A lone tryptophan sits on a strand at the binding site of this target, a PASTA domain-containing protein from Actinomycetota. Just before it in the chain runs a loop rich in hydrophobic side chains, and a helix and another strand also contribute to the site.

The target sequence, which may be only one domain of the protein: MRRILMLLALCAVLAGCGGTYNPPAVPAATPTSPSALTVPDEVGKNAAVALDELHKLGFTNVDLGTVDGHEVVILPQNWTVRTQSAAPGTRLAGAAKIVLGCARNG

The starting binder, a nanobody (VHH) of 126 residues: QVQLVESGGGSVQAGGSLRLSCAASGNISSIYLMGWFRQAPGKEREGVAALDSRTGSTYYADSVKGRFTVSLDNAKNTVYLQMNSLKPEDTALYYCAAKAYYGGSGYFLAGYIDYWGQGTQVTVSA

Predicted starting complex, target first:
């Protein structure tokens, strides 16, 4: 008797109990538009050269950090790139942030 | 609106000295990093020396350390470059350059400079 009342309530309130039509998920297209840029390999390069190369490719949001953690890069030509935040071959928008980890030359 | 006016360029024999001056005028209260670039024929413009006017810290290209000294006269808003032990490879057009607080990244690199002077020629003969 209690089970019949629950069945009637469920049937009467069938707010599409998850049975609503869900169209097939469209795969998210990763845009490979002309604005998407391929990250080059900058590790081992002079930091001034690396900045210039990235800028010429269209990357506008590039930061230099220091691997020693206590210095600020002021003259990039005195520094060498040791790490980069985006792996070579990564596709990014030009405005995406790239961080280069740098050590003093020599 | 900032104006940078260089002076002191000229010709000198190797081993000689020159002192460059750059007078800053206009709305200079926003300027914190001042210094010098140079461009030799057929080469990219490169940073030479910079001074942070807030801390007094100085920065030099490795090629000029120990030979060149950047300094600032706050009363005259003038930055100087004392160039000693000059070599033929120091021959270039020398530019005064300045960065403002609102410029974001603090790199003393040509693409990040807010104000440029007209340039003054330095020629070092062998």
């Amino acid at each position: 008797m209690r089970r019949i009342l629950m069945l009637l309530a469920l049937c009467a309130v069938l707010a599409g109990c998850g049975g609503t039509y869900n169209p097939p998920a469209v795969p998210a297209a990763t845009p490979t538009s002309p604005s998407a840029l391929t990250v080059p390999d900058e590790v081992g390069k002079n930091a001034a050269v690396a900045l210039d190369e990235l800028h010429k490719l269209g990357f506008t949001n590039v930061d230099l950090g220091t691997v020693d953690g206590h210095e600020v890069v002021i003259l990039p030509q005195n520094w060498t790139v040791r790490t980069q935040s985006a792996a070579p071959g990564t596709r990014l928008a030009g405005a995406a942030k790239i961080v280069l980890g740098c050590a003093r030359n020599g | 609106q900032v104006q940078l006016v260089e002076s002191g360029g000229g010709s000198v024999q190797a081993g000689g000295s020159l002192r460059l001056s750059c007078a800053a005028s206009g709305n200079i209260s926003s300027i914190y990093l001042m210094g010098w670039f140079r461009q030799a024929p057929g080469k990219e413009r490169e940073g030479v020396a910079a001074l942070d006017s807030r801390t007094g810290s100085t920065y030099y290209a490795d090629s000029v350390k120990g030979r060149f000294t950047v300094s600032l006269d706050n009363a005259k808003n003038t930055v100087y470059l004392q160039m000693n032990s000059l070599k033929p490879e120091d021959t270039a057009l020398y530019y005064c350059a300045a960065k403002a607080y609102y410029g974001g990244s603090g790199y003393f690199l040509a693409g990040y400079i807010d104000y440029w002077g007209q340039g003054t020629q330095v020629t070092v003969s062998a």

All complexes were modeled, so structures and binding outcomes alike are predictions rather than measurements. Residues are numbered sequentially along each chain, without an antibody scheme.

In the starting design, which served as the first lead, CDR3 laid Tyr107, Phe108 and Leu109 across the target's hydrophobic surface, and Tyr59 of CDR2 rested on target Ile74 and Leu75. The binder's framework added hydrogen bonds to target Gln77 and Asn78.

## Variant 1: Phe108Glu

Predicted binding was far weaker with Phe108Glu in CDR3. The phenylalanine had lain against target Ile74 and Leu75, with a hydrogen bond between its backbone and that of Ile74. The variant could not be placed reliably on the target, but a charged carboxylate is probably a poor partner for those aliphatic side chains.

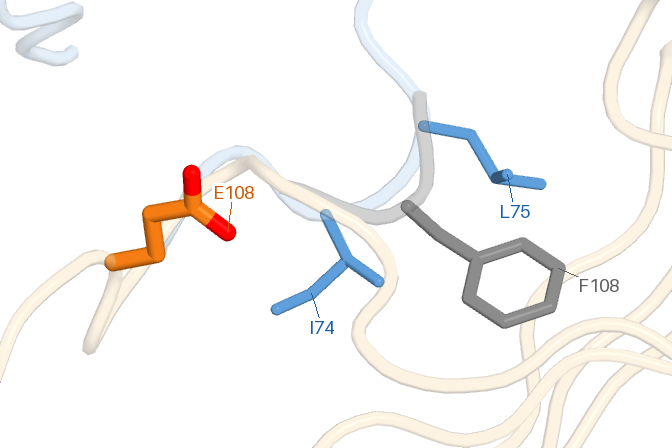
Phe108Glu overlaid on the earlier pose, with the old side chain in gray, the new one in orange, and target Ile74 and Leu75 in blue. The close-ups each come from a single predicted structure, whose polar contacts are dashed; the description keeps to bonds found in a majority of the models.

## Variant 2: Phe108Tyr

Phe108Tyr ranked far below the starting design. Although tyrosine keeps the ring that met target Ile74 and Leu75, no trustworthy binding arrangement emerged. The added hydroxyl may have lacked room or a hydrogen-bonding partner.

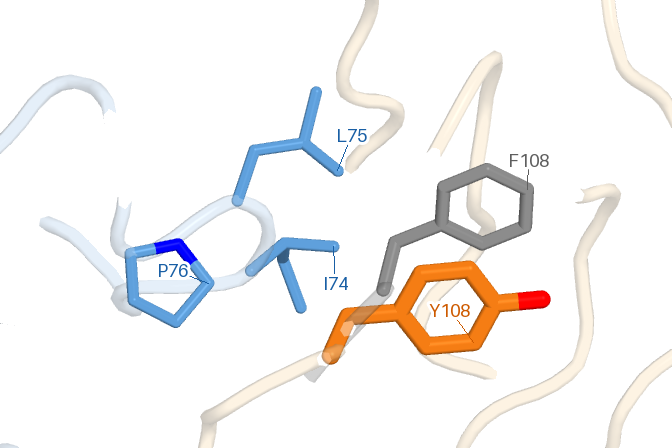
Phe108Tyr beside target Ile74, Leu75 and Pro76.

## Variant 3: Tyr107Met and Tyr112Val

The calculation strongly disfavored the CDR3 pair Tyr107Met and Tyr112Val. Tyr107 had nestled among target Leu51, Leu64, Val73 and Pro76 and hydrogen-bonded to the Leu64 backbone, whereas Tyr112 only grazed target Leu51 and Val62. The variant's placement was uncertain. Losing Tyr107 seems the likelier cause, though the changes were not separated.

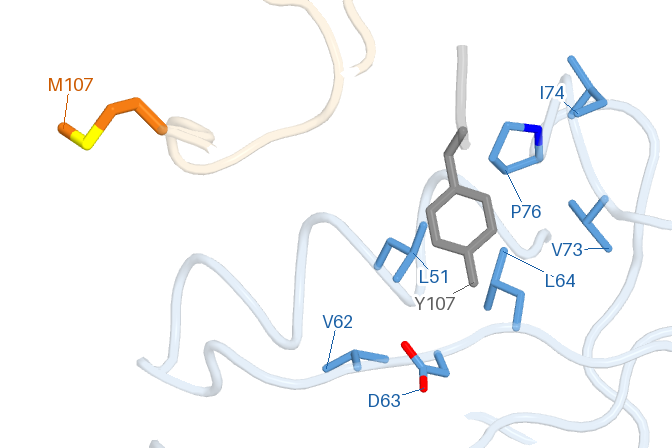
Tyr107Met overlaid on the earlier pose, among target Leu51, Leu64, Val73 and Pro76.

## Variant 4: Leu109Met and Gly111Tyr

Together, Leu109Met and Gly111Tyr in CDR3 strengthened predicted binding, and this variant became the current lead. Methionine kept leucine's contacts with target Ala48, Leu51 and Pro76 and also reached Asp52 on the target helix. Tyr111 settled against target His55, where glycine had made no lasting contact.

Salt bridges also appeared from binder Glu44 to target Lys56 and from binder Asp62 to target Arg104. Fuller coverage of the helix plausibly helped, but neither change can take the credit alone.

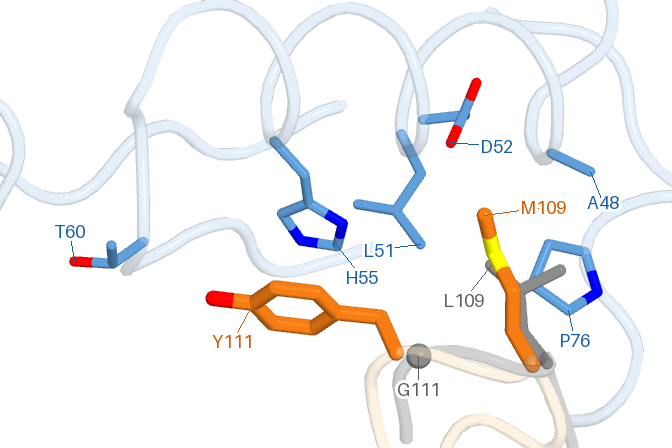
Leu109Met and Gly111Tyr with target Ala48, Leu51, Asp52, His55 and Pro76.

## Variant 5: Met109Ile

Met109Ile ranked lower than the current lead. Isoleucine held on to target Leu51 but gave up Ala48, Asp52 and Pro76. In this background, the shorter, branched side chain apparently spanned the gap between helix and loop less well than flexible methionine.

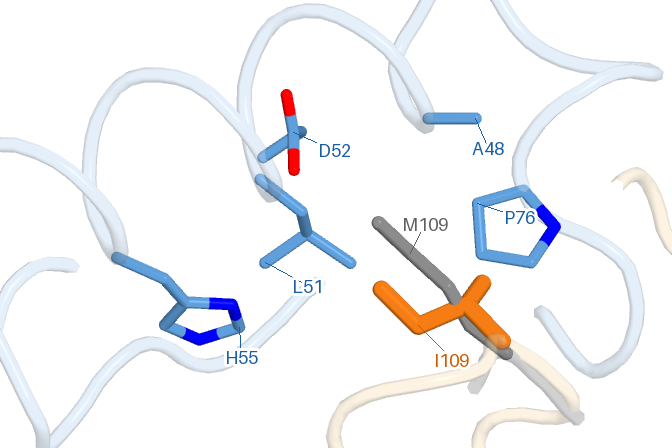
Met109Ile near target Ala48, Leu51, Asp52 and Pro76.

## Variant 6: Ser105Lys

Ser105Lys in CDR3 was favored by the calculation and carried forward. Serine had only brushed target Val62 and Asp63. Lysine lay along target Asn61 and Val62, hydrogen-bonded to Asn61 and formed a salt bridge with Asp63. Its length and positive charge probably let it engage an acidic spot that serine could scarcely reach.

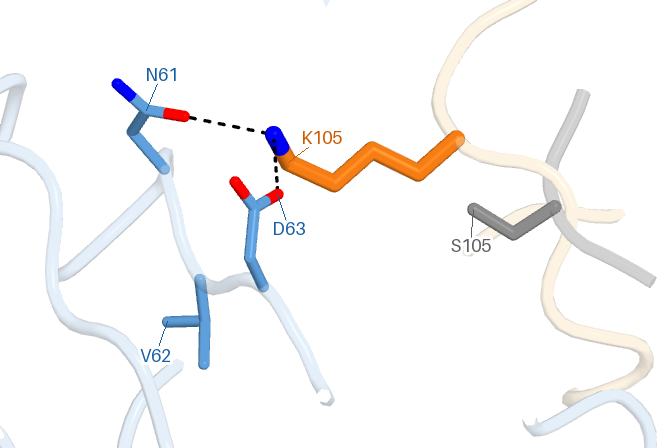
Ser105Lys alongside target Asn61, Val62 and Asp63.

## Variant 7: Gly104Phe

With Gly104Phe in CDR3, predicted binding was weaker. Neither residue touched the target consistently, so the contacts do not explain the result. Glycine may allow a loop shape that a bulky residue makes harder to adopt.

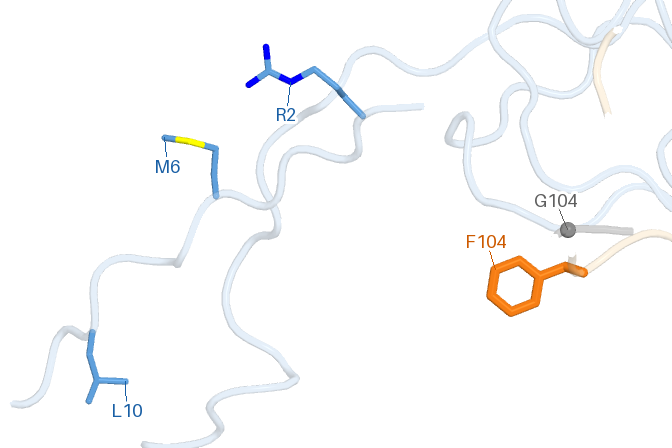
Gly104Phe with target Arg2, Met6 and Leu10.

## Variant 8: Lys105Ser and Tyr111Lys

Combining Lys105Ser with Tyr111Lys gave a much lower ranking. Serine surrendered the hold on target Asn61, Val62 and Asp63, while Lys111 still leaned on target His55 and hydrogen-bonded to it. Binder Tyr107 gained contact with target Leu51, but binder Met109 left target Asp52, and binder Tyr112 lost its packing with target Leu51 and its hydrogen bond to His55. Both the missing salt bridge and a looser fit on the helix may have contributed.

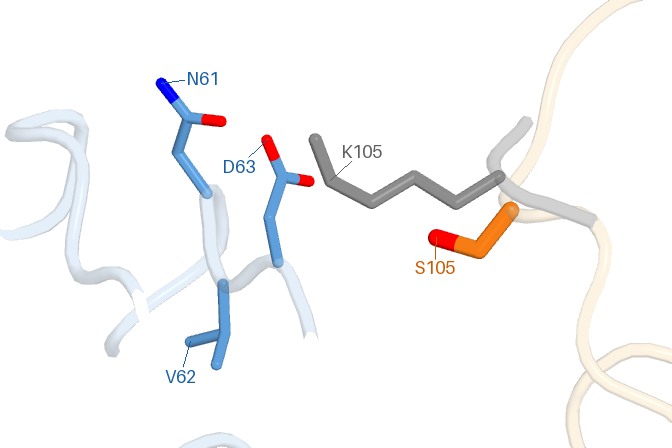
Lys105Ser beside target Asn61, Val62 and Asp63.

## Variant 9: Tyr111Asn

The calculation disfavored Tyr111Asn. Asparagine offered target His55 a hydrogen bond in place of ring packing, and binder Lys105 no longer rested against target Asn61. This suggests that a broad aromatic surface suits the histidine better than a small polar group.

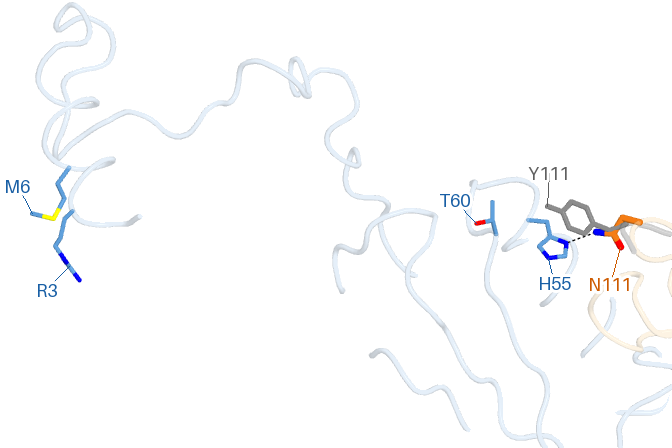
Tyr111Asn near target His55 and Thr60.

## Variant 10: Lys105Gly and Tyr111Gly

Predicted binding fell sharply with Lys105Gly and Tyr111Gly. Without side chains, these positions let go of target Asn61, Val62, Asp63 and His55, and a new contact between binder Tyr107 and target Leu51 did not compensate. The glycines may also have made CDR3 too flexible.

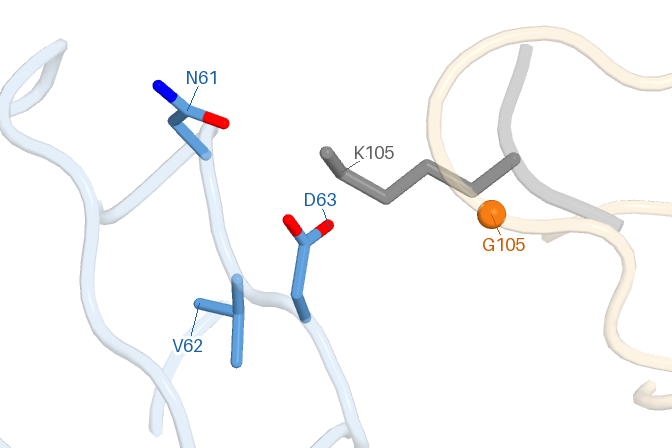
Lys105Gly with target Asn61, Val62 and Asp63.

## Variant 11: Phe108Asn

Phe108Asn ranked far lower than the current lead. The model found no dependable way to seat this variant. With glutamate, tyrosine and asparagine all faring badly, target Ile74 and Leu75 appeared to need a wholly nonpolar side chain here, although no other such residue was tried.

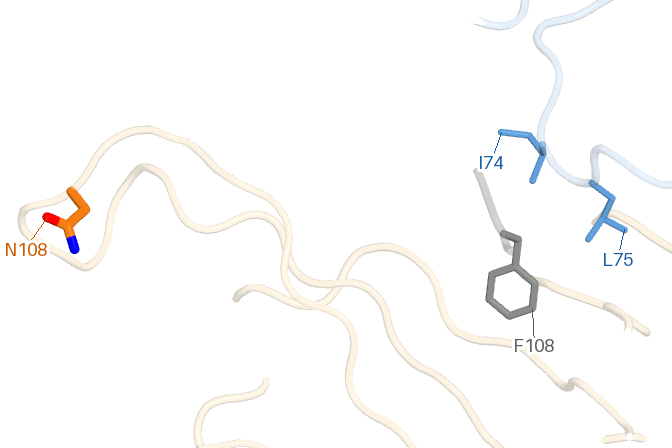
Phe108Asn overlaid on the earlier pose, next to target Ile74 and Leu75.

## Variant 12: Tyr59Glu

Tyr59Glu in CDR2 ranked higher and became part of the current lead. Tyrosine had simply rested on target Ile74 and Leu75. Glutamate kept that packing and hydrogen-bonded to their backbone, as well as to target Asn78 and Trp79. It also lay against target Trp79 and Arg104, forming a salt bridge with the arginine.

The likely lesson is that this hydrophobic loop also presents hydrogen-bond donors near a positive charge, a good setting for a carboxylate. The binder shifted as well: its Asp62 lost contact with target Asn78, and its Lys105 lost the hydrogen bond to target Asn61.

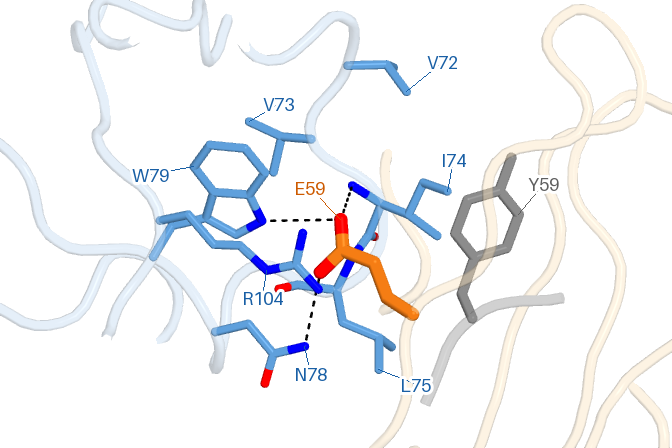
Tyr59Glu among target Ile74, Leu75, Asn78, Trp79 and Arg104.

## Variant 13: Tyr107Asp

Tyr107Asp made predicted binding much weaker. Aspartate still touched target Leu64, Val73 and Pro76 but lacked the hydrogen bond to the Leu64 backbone. Binder Met109 slipped off target Asp52, while binder Tyr112 gained a hydrogen bond to the backbone of target Val62. Placing a charge among nonpolar residues was probably costly even with the contacts preserved.

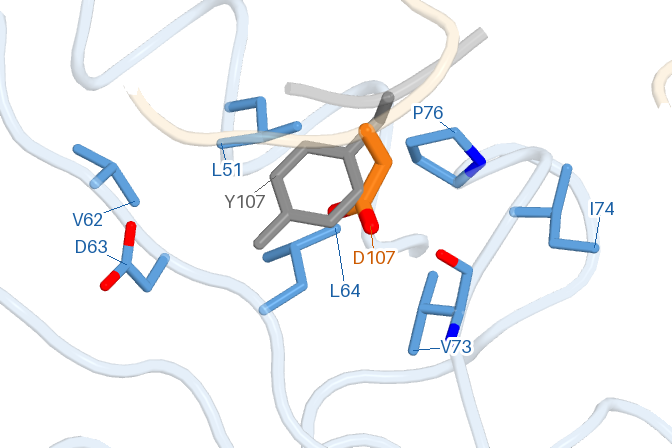
Tyr107Asp with target Leu64, Val73 and Pro76.

## Variant 14: Met109Ile and Ala110Pro

The CDR3 changes Met109Ile and Ala110Pro left the ranking about level and were not kept. Isoleucine retained target Leu51 and Pro76 but lost Ala48 and Asp52, and position 110 had no lasting contact before or after. The earlier cost of isoleucine was not evident, perhaps because of the neighboring proline or the shifted pose that came with Glu59.

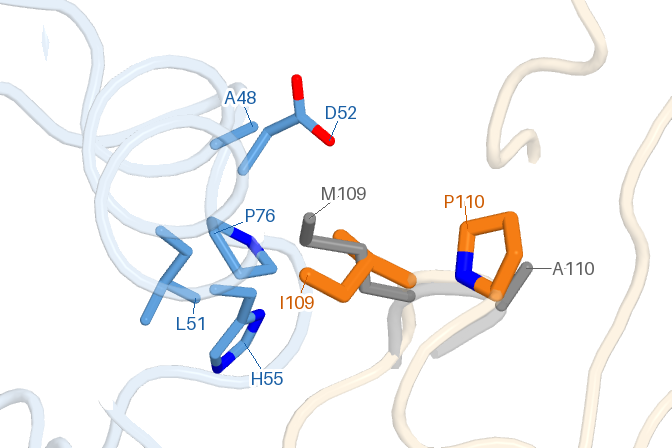
Met109Ile and Ala110Pro near target Ala48, Leu51, Asp52 and Pro76.

## Variant 15: Tyr101Arg

Predicted binding was essentially unchanged by Tyr101Arg in CDR3, so the current lead stood. Neither side chain engaged the target steadily. Binder Lys105 gained packing against target Asp63, without evident benefit.

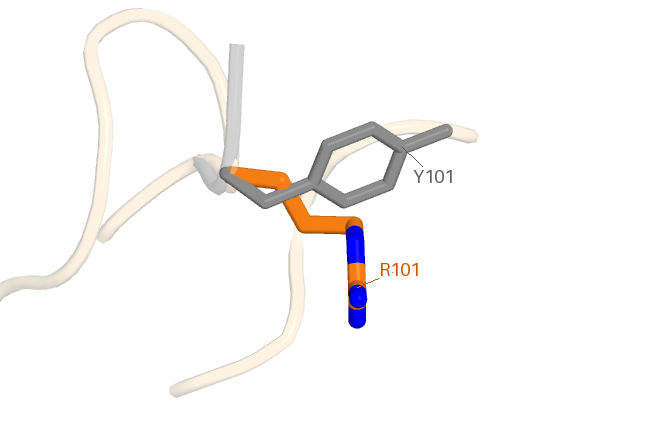
Tyr101Arg, with no target residue near enough to be drawn.

## Variant 16: Met109Ile and Tyr112Met

The calculation neither favored nor disfavored Met109Ile with Tyr112Met, and the pair was not retained. Isoleucine kept target Ala48 and Leu51 but lost Asp52 and Pro76, and Met112 gave up tyrosine's hydrogen bond and packing with target His55. Meanwhile, binder Tyr107 and Tyr111 closed onto target Leu51, and binder Lys105 onto target Asp63, which may have offset the losses.

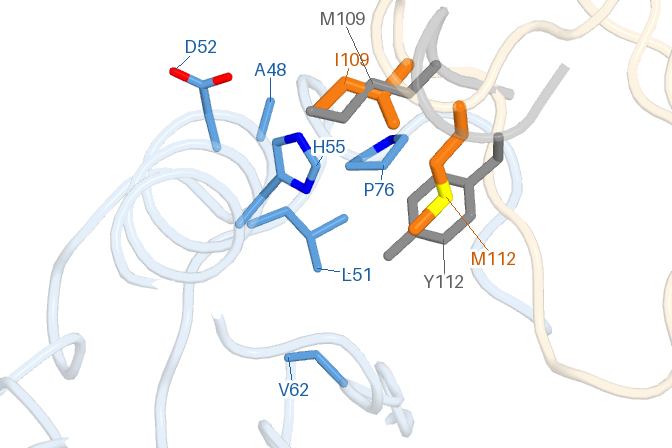
Met109Ile and Tyr112Met with target Ala48, Leu51, Asp52, His55 and Pro76.

## Variant 17: Tyr107His

The Tyr107His variant ranked far lower. Histidine hydrogen-bonded to the backbone of target Val62 and Leu64 and touched Leu51 and Leu64, but no longer met Val73 or Pro76. Binder Tyr112 came away from target His55, while binder Leu33 picked up target Ile74. Backbone hydrogen bonding apparently could not substitute for the fit of tyrosine's larger ring.

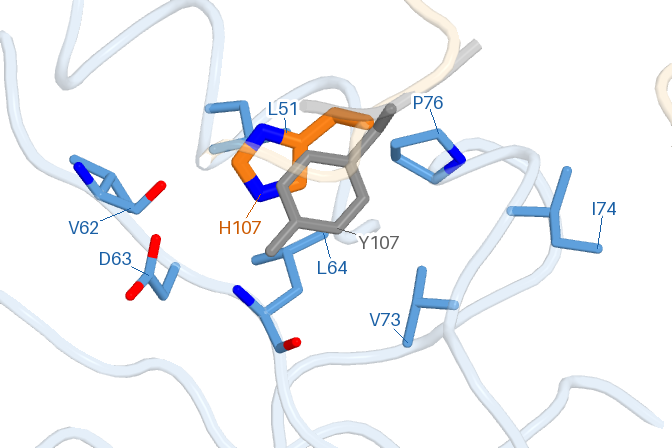
Tyr107His among target Leu51, Val62, Leu64, Val73 and Pro76.

## Variant 18: Ser57Asp and Tyr107Asn

Ser57Asp in CDR2, paired with Tyr107Asn, weakened predicted binding. Serine had skimmed target Glu71, Val72 and Ile74, and aspartate skimmed only Ile74. Asn107 kept target Pro76 but lost Leu64 and Val73, the likelier source of the decline. Elsewhere, binder Asp52 met target Val72, binder Tyr112 hydrogen-bonded to the backbone of target Val62, and binder Met109 left target Asp52. Why the drop was milder than in other variants at 107 remained unclear.

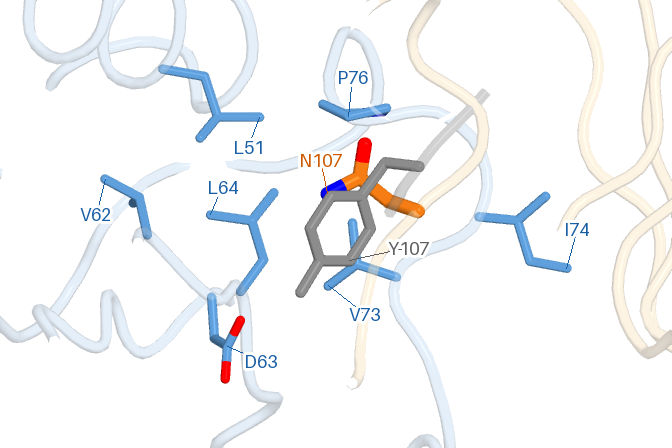
Tyr107Asn beside target Leu64, Val73 and Pro76.

## Variant 19: Asp114Thr

Asp114Thr in CDR3 ranked about the same as the current lead and was not adopted. Neither residue made a persistent contact with the target, which probably explains why removing the charge mattered little.

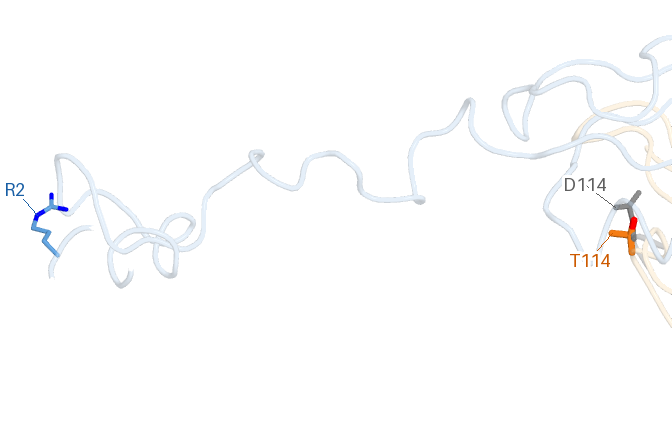
Asp114Thr with target Arg2.

## The final design and what the target prefers

The best design was variant 12, which carried Tyr59Glu, Ser105Lys, Leu109Met and Gly111Tyr. Its predicted binding was far stronger than that of the starting design, and its interface was modeled with confidence.

The final sequence: QVQLVESGGGSVQAGGSLRLSCAASGNISSIYLMGWFRQAPGKEREGVAALDSRTGSTEYADSVKGRFTVSLDNAKNTVYLQMNSLKPEDTALYYCAAKAYYGGKGYFMAYYIDYWGQGTQVTVSA

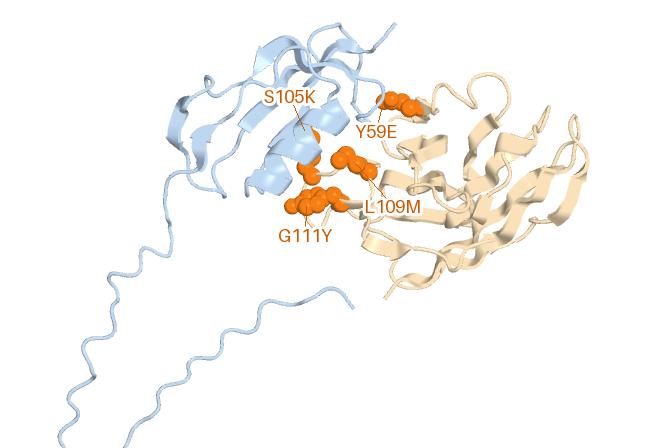
The whole final complex, with the target in pale blue, the binder in pale orange, and side chains that differ from the start as orange spheres.

The predictions favored a hydrophobic core in CDR3. Tyr107 covered target Leu64, Val73 and Pro76 while hydrogen-bonding to the Leu64 backbone, Phe108 lay on target Ile74 and Leu75, and Met109 linked the target helix to Pro76. Isoleucine at 109 ranked lower alone and only broke even in later combinations.

Around that core, the calculation preferred glutamate at binder position 59, facing the target's loop backbone, Asn78, Trp79 and Arg104, and an aromatic ring at 111 against target His55. Lysine at 105 was favored when it reached target Asp63, although that salt bridge was not among the steady contacts of the final model. Binder positions 101 and 114 tolerated the changes tried, as did 110 and 112 when paired with Ile109.

The predictions argued against replacing binder Tyr107 with a smaller or charged residue, adding polarity at 108 (even a hydroxyl), putting a bulky ring at Gly104, and trading the ring at 111 for a small polar side chain.